Scientist: How does a nanobody grip a surface where leucines and a tyrosine lie among long, charged side chains? That is the problem posed by this DUF5817 domain-containing protein from Nitrososphaerota.

The target sequence is MGRLYRIVRCSSCGNLQITSARKRFRCVRCGAVQDVSSVKPLYATEDSRRARMVLAELKSRGRISGFRKPAGMKRG

The starting nanobody is EVQLLESGGGEVQPGGSLRLSCAASGFTVSTSTMSWYRQAPGKQREWVSIILPSGFTDYAESVKGRFTISRDNAKNTLYLQMSSLRAEDTAVYYCARIDIRETRSFGLRVTKYWGQGTLVTVKP

Here is the predicted structure of the unmutated complex.
């Protein structure tokens, strides 16, 4: 019950995924093995459902197909 | 240009409190994914807290219950209220904007915009 779930980006192919690995993780898309600490995880939680919810929101911000405008910079 | 400027760091006794500020320009804080990270001497930078545009917040286990992330839309500023500070909280604290965009070549691009950091020292 103390498992930690982190959201990480693969530095090789850009895939975002959840990993519970403590030291190294393998990208599920490209197979590259990377240190968890070296990729500076975006988020961490002990709740796997919460990790999936946050991952979905992060991905939805990048996948707005009808609204592919850069956020923030266009408003500045 | 995206700019982030942290302030509010300093020396504090164990059990004390500090509020860190991150003044932002070039983008809107309330519609961005914002985070705090910290880097202790000799350690790698680690995630501390996140706030999503939806208003969802969460924290690293080591700070949960002691730290609160918030934002002030009128001032375009992100905050980290720290209480019950401990020696292990000593670190340079960084404000970050996490920008995620779909690219045609490699899925999602994550760009992190960092401030310069503000030092928090909790005396032994």
């Amino acid at each position: 019950m103390g498992r930690l779930y982190r959201i990480v980006r693969c530095s090789s192919c850009g895939n975002l995924q959840i990993t519970s690995a403590r030291k190294r993780f393998r990208c599920v898309r490209c197979g590259a093995v990377q240190d968890v600490s070296s990729v500076k995880p975006l988020y961490a939680t002990e709740d796997s459902r919460r990790a999936r919810m946050v991952l979905a929101e992060l991905k939805s911000r990048g996948r707005i197909s009808g609204f592919r405008k850069p956020a923030g910079m266009k408003r500045g | 240009e995206v700019q982030l400027l942290e302030s509010g760091g300093g020396e504090v006794q164990p059990g004390g409190s500090l509020r860190l500020s991150c003044a932002a320009s070039g983008f809107t804080v309330s519609t961005s994914t914002m985070s705090w990270y910290r880097q202790a001497p000799g350690k790698q930078r680690e995630w501390v807290s996140i706030i999503l545009p939806s208003g969802f917040t969460d924290y690293a286990e080591s700070v949960k219950g002691r730290f609160t992330i918030s934002r002030d839309n009128a001032k375009n500023t992100l905050y980290l209220q720290m209480s019950s500070l401990r020696a292990e909280d000593t670190a340079v604290y960084y404000c970050a904007r996490i920008d995620i965009r779909e690219t045609r070549s490699f899925g999602l691009r994550v760009t992190k915009y960092w401030g310069q950091g503000t030092l928090v020292t909790v005396k032994p």

Colleague: Every structure and outcome here comes from computation, with no assay behind it. Residues are numbered sequentially along each chain, not by an antibody scheme, and substitutions are always in the binder.

Scientist: The T28S, L52W mutant and the starting design bind about equally. True or false?

Colleague: False; it is predicted to bind worse. In CDR2, L52 rests against target V54 and E57, while T28 in CDR1 has no steady contact. Tryptophan may be too bulky beside that helix, but the mutant has no reliable pose to show it. The start remains the incumbent, the design each mutant is built from.

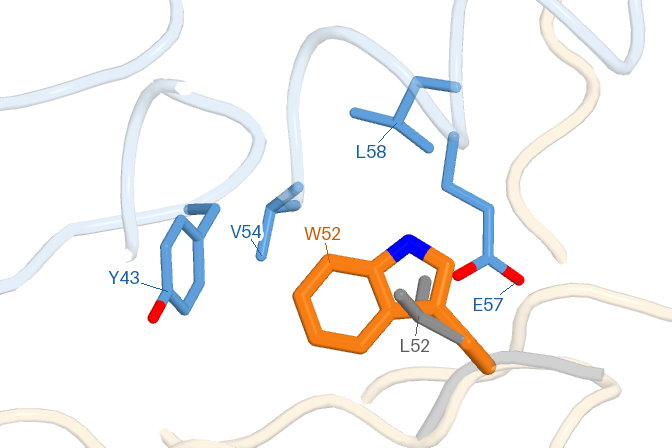
L52W is overlaid on the incumbent's pose near target V54 and E57, with the old side chain gray, the new one orange and target residues blue. Here and below, any dashes link polar atoms that lie close in one sampled model; the text goes by what most predictions agree on, which may be fewer bonds.

Scientist: Does Y59T with I100Q tend to improve or spoil binding?

Colleague: It tends to spoil predicted binding. Binder Y59 has no stable partner, but I100 in CDR3 lies against target L58 and G62. A polar amide probably suits that patch poorly, though the mutant's placement is uncertain.

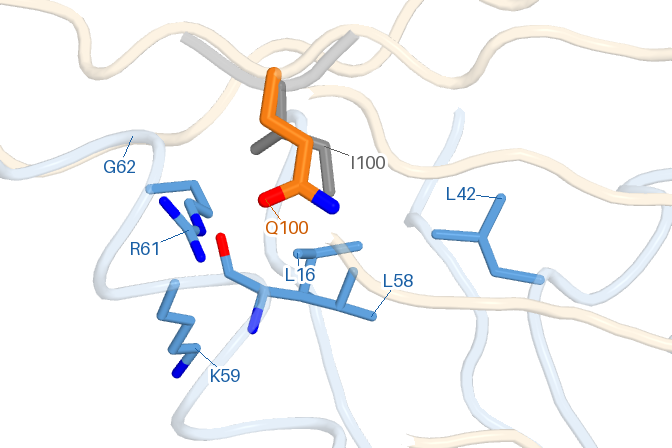
I100Q is overlaid on the incumbent's pose near target L58 and G62.

Scientist: Is it true that F56R with G107P leaves binding unaffected?

Colleague: No, predicted binding drops, and no dependable pose emerges. F56 in CDR2 covers target Y43, R50, M53 and V54, so arginine there might repel R50. Binder G107 has no steady contact, but proline could distort CDR3.

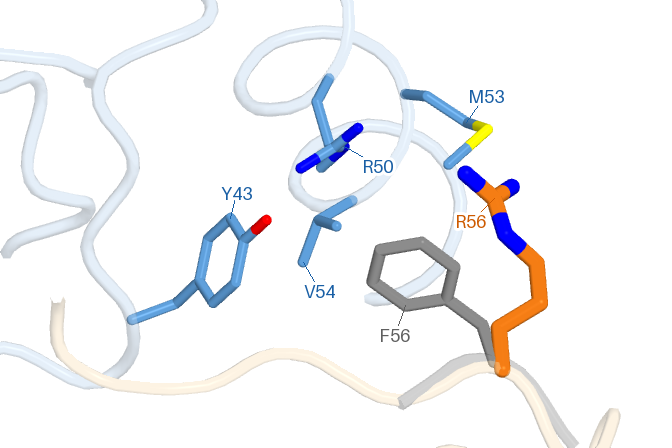
F56R is overlaid on the incumbent's pose near target Y43, R50, M53 and V54.

Scientist: Does T33Y with V110F help or hurt?

Colleague: It hurts in the prediction. T33 in CDR1 touches target L58, and V110 in CDR3 meets target R9 and L16. Either new ring could crowd the interface, but without a trustworthy pose that is conjecture.

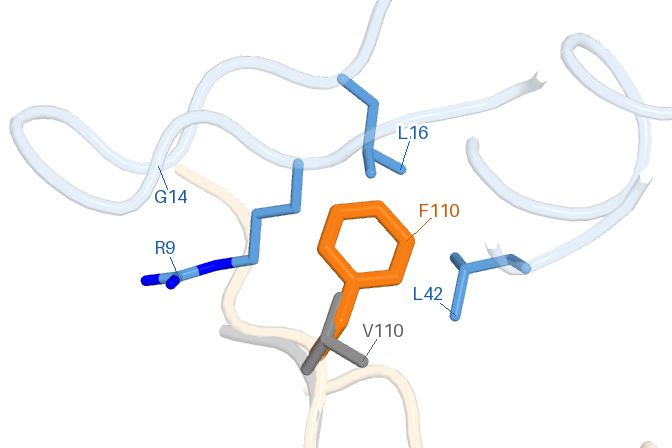
V110F is overlaid on the incumbent's pose near target R9 and L16.

Scientist: So if I introduce F106A and L108F, does binding go down?

Colleague: No, predicted binding rises sharply, making this the incumbent. In CDR3, F108 keeps leucine's contacts with target K59 and G62, reaches L16, and forms backbone hydrogen bonds with R9 and G14. Binder F106 only grazes target C13, whereas the A106 backbone bonds to target R29. The ring at 108 may fill the space between strand and helix better, though either substitution could contribute.

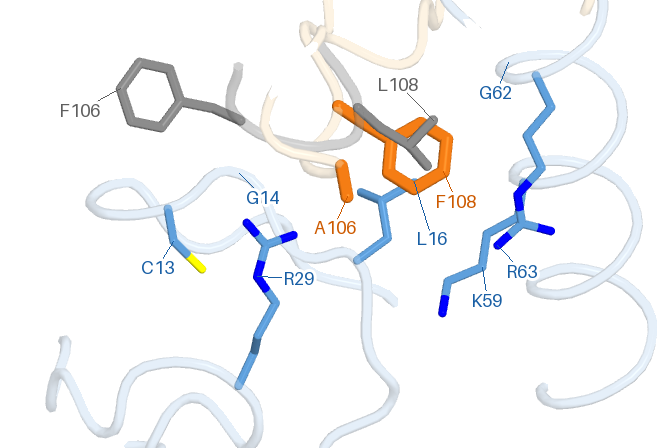
L108F and F106A are shown with target C13, G14, L16, R29, K59 and G62.

Scientist: Which direction does affinity move with F56W and E102N?

Colleague: Steeply downward, as modelled, with no credible pose. In CDR3, E102 bonds to the target backbone at G62 and F67 and forms a salt bridge with target R63. Asparagine lacks that charge, and tryptophan may overfill the space binder F56 occupies.

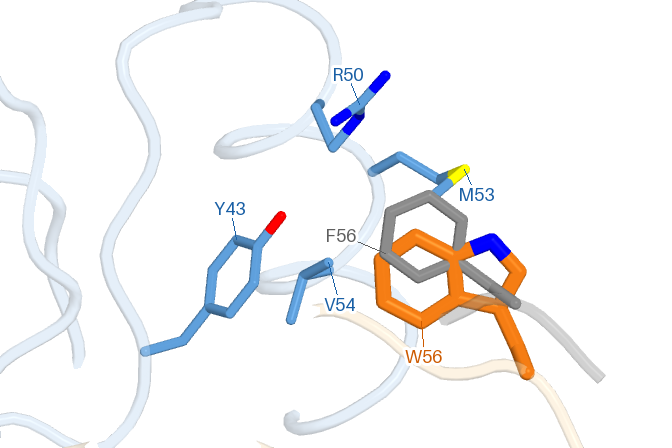
F56W is shown with target Y43, R50, M53 and V54.

Scientist: The P53L, D58K mutant and the incumbent bind about equally. True or false?

Colleague: False; it is predicted to bind far worse. In CDR2, P53 leans on target R61, while D58 hydrogen-bonds to target Y43 and pairs with R50. The mutant's pose is unresolved, but lysine would presumably turn that attraction into repulsion.

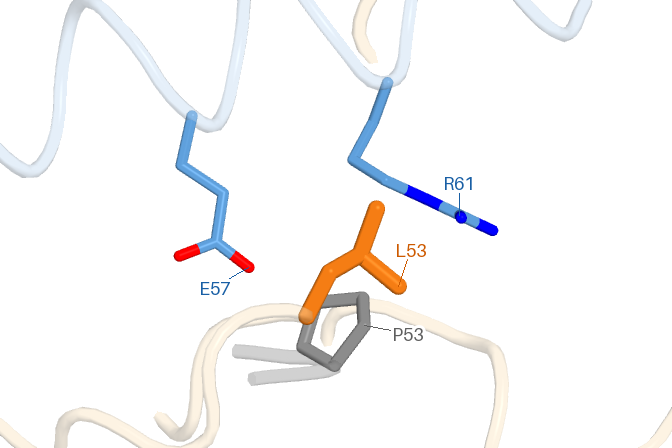
P53L is overlaid on the incumbent's pose near target E57 and R61.

Scientist: Does D58Y with I100Q improve or spoil binding?

Colleague: It spoils predicted binding badly, leaving no convincing pose. Tyrosine cannot supply the salt bridge to target R50, and glutamine brings polarity toward target L58. Either could be responsible.

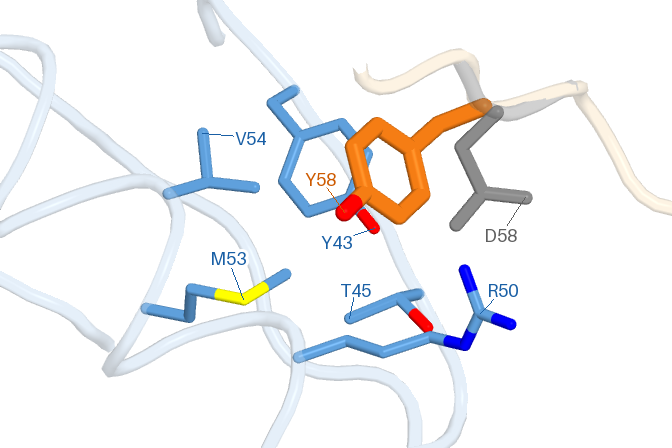
D58Y is overlaid on the incumbent's pose near target Y43 and R50.

Scientist: Would F108W with K112F leave binding unaffected?

Colleague: No, predicted binding rises, and this becomes the incumbent. Binder W108 keeps phenylalanine's contacts and adds target R63. In CDR3, K112 only brushes target K40 and L42, whereas F112 settles against both. Binder I98 also meets L42, and framework W114 meets K40. Broader nonpolar contact plausibly explains the gain, though neither substitution is isolated.

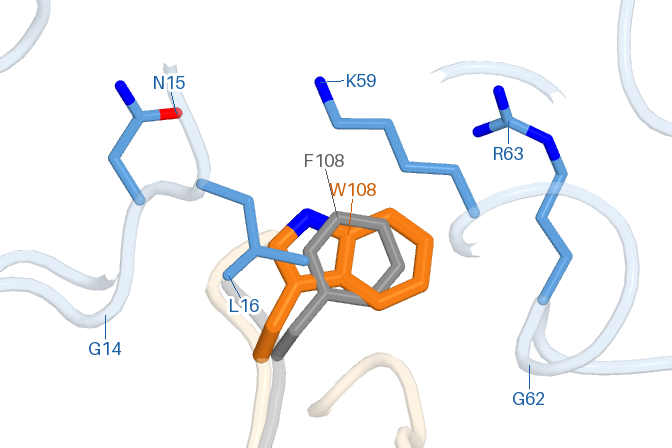
F108W is shown with target G14, L16, K59, G62 and R63.

Scientist: Does E102D with W108N help or hurt?

Colleague: It hurts predicted binding greatly. Binder N108 keeps the backbone hydrogen bonds but loses target K59, G62 and R63. The shorter D102 scarcely reaches G62 and R63, and its bonds to the target backbone are gone. The hydrogen bonds at 108 apparently cannot make up for those losses.

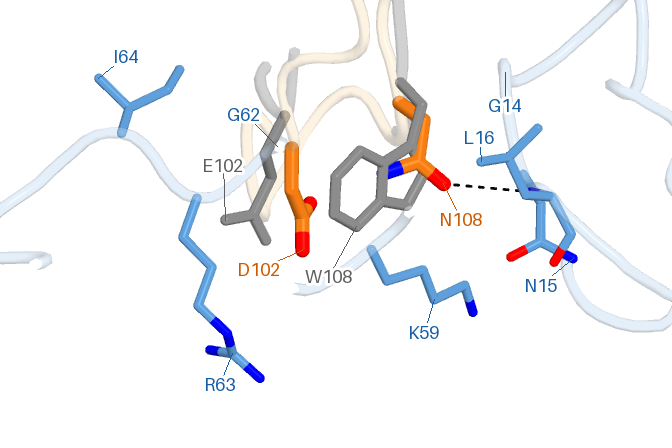
W108N and E102D are shown with target L16, K59, G62, R63 and I64.

Scientist: If I introduce D58F and A106E, does binding go down?

Colleague: Yes, computed binding drops steeply. Binder F58 touches target Y43, R50 and V54 but forfeits aspartate's hydrogen bond and salt bridge, and binder F56 loses Y43 and V54. Binder E106 keeps the backbone bond to target R29, so position 58 is the likelier cause.

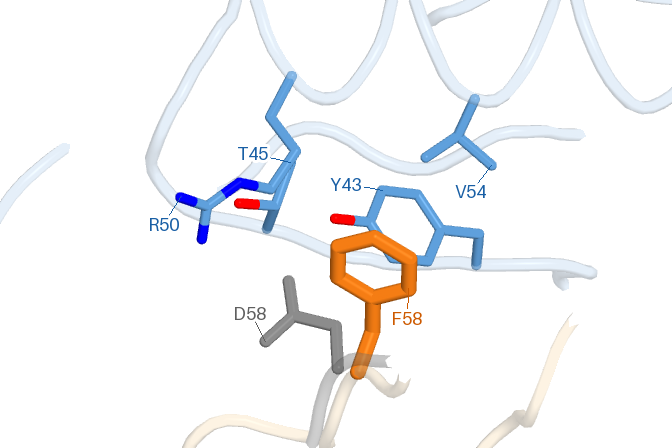
D58F is shown with target Y43, R50 and V54.

Scientist: Which way does affinity move with S105G and F112D?

Colleague: Downward, in the prediction. In CDR3, G105 preserves serine's backbone bond to target R29. Binder D112 gains a salt bridge with target K40, but both it and binder I98 lose target L42. Charge pairing seems a poor trade for the ring's packing here.

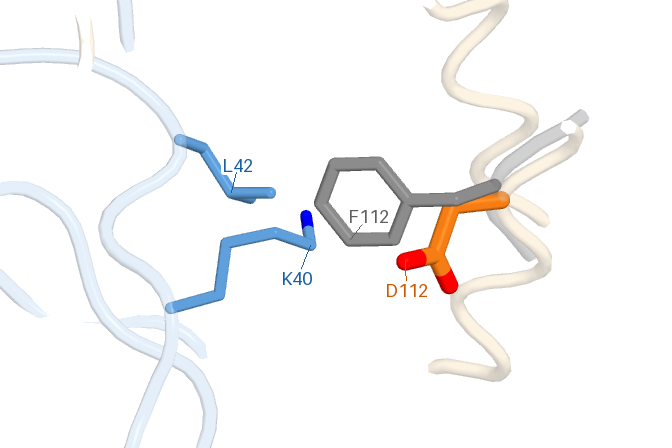
F112D is shown with target K40 and L42.

Scientist: The W108Y, F112Q mutant and the incumbent bind about equally. True or false?

Colleague: False; its modelled binding is far weaker. Binder Y108 retains target L16 and K59 but loses G62 and R63, while Q112 hardly meets target K40 and L42. Thinner packing at both sites probably adds up.

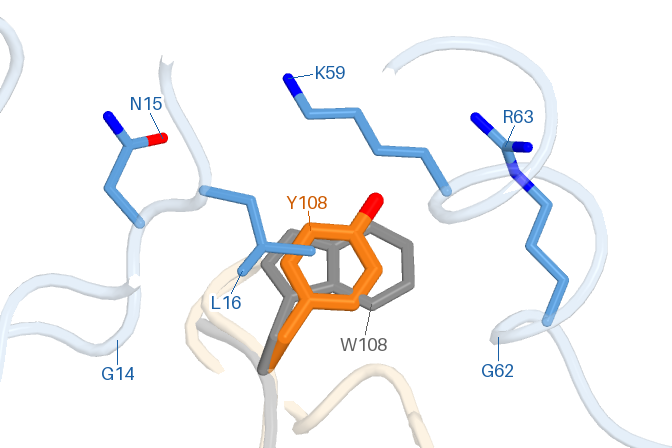
W108Y is shown with target L16, K59, G62 and R63.

Scientist: Does A106Y with W108E tend to improve or spoil binding?

Colleague: It is expected to spoil it severely. Binder E108 keeps only target K59, and the backbone bonds from binder positions 105, 106 and 108 disappear. That suggests this stretch of CDR3 is no longer well seated.

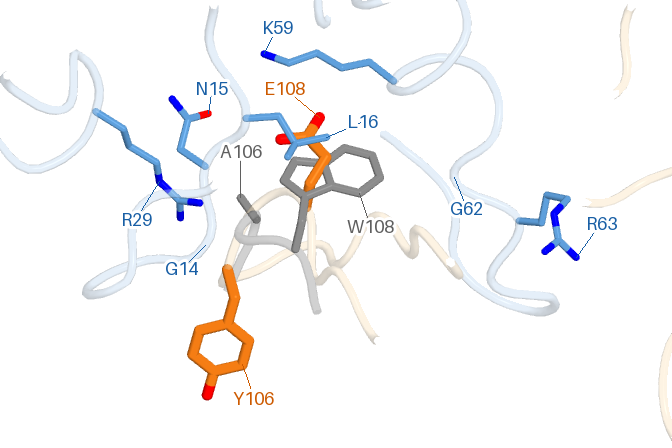
W108E and A106Y are shown with target G14, L16, R29 and K59.

Scientist: Is it true that E102I with F112M leaves binding unaffected?

Colleague: No, predicted binding drops. Binder I102 still bonds to target G62 and touches R63, but loses I64. Binder M112 merely skims target L42, perhaps because a flexible chain covers less than a flat ring.

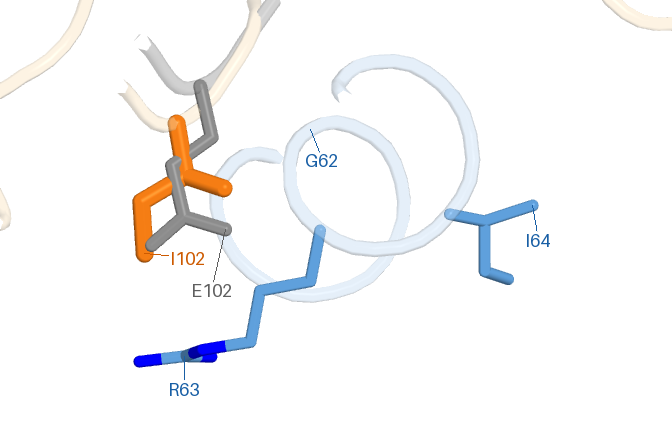
E102I is shown with target G62, R63 and I64.

Scientist: Does W108E with F112L help or hurt?

Colleague: It hurts heavily, as computed. Binder E108 forms a salt bridge with target K59 but gives up tryptophan's other contacts. Binder L112 holds target L42 and loses K40. The new charge pair appears too little compensation.

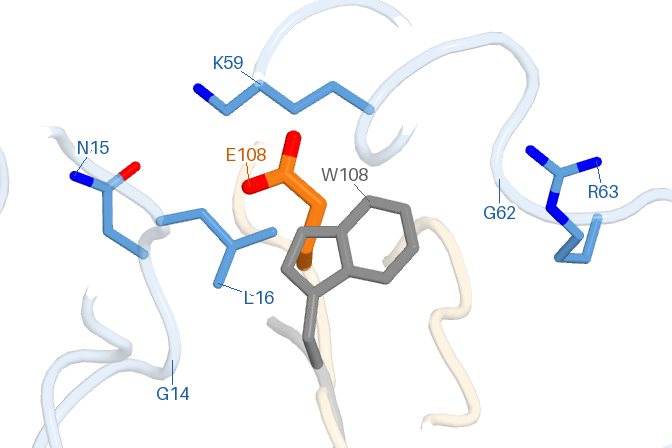
W108E is shown with target G14, L16, K59, G62 and R63.

Scientist: Which design ranks highest overall?

Colleague: The one carrying F106A, L108W and K112F relative to the start, which it far exceeds in predicted binding.

Its sequence is EVQLLESGGGEVQPGGSLRLSCAASGFTVSTSTMSWYRQAPGKQREWVSIILPSGFTDYAESVKGRFTISRDNAKNTLYLQMSSLRAEDTAVYYCARIDIRETRSAGWRVTFYWGQGTLVTVKP

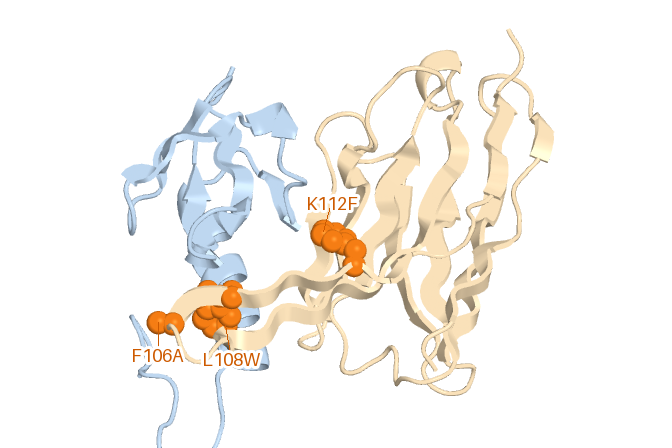
The whole final complex is shown with the target pale blue, the binder pale orange and side chains that differ from the start as orange spheres.

Scientist: What does this target want from a binder?

Colleague: The substitutions come in pairs, so preferences at single positions are inferred. In CDR3, the predictions favor tryptophan at 108, spanning target L16, K59, G62 and R63, and phenylalanine at 112, covering target K40 and L42. Lysine and arginine have long hydrocarbon stems, and here they seem to serve as packing surfaces for those rings. Alongside them, the favored binder has a small alanine at 106, nonpolar I100 against target L58, and E102 reaching target R63 and I64.

In CDR2, the predictions favor aspartate at 58 for target Y43 and R50, with binder L52 and F56 lying against the helix. They argue against extra bulk at binder positions 33, 52, 56 and 110, positive charge beside target R50, and trading the rings at 108 and 112 for smaller or polar side chains, even when a salt bridge results.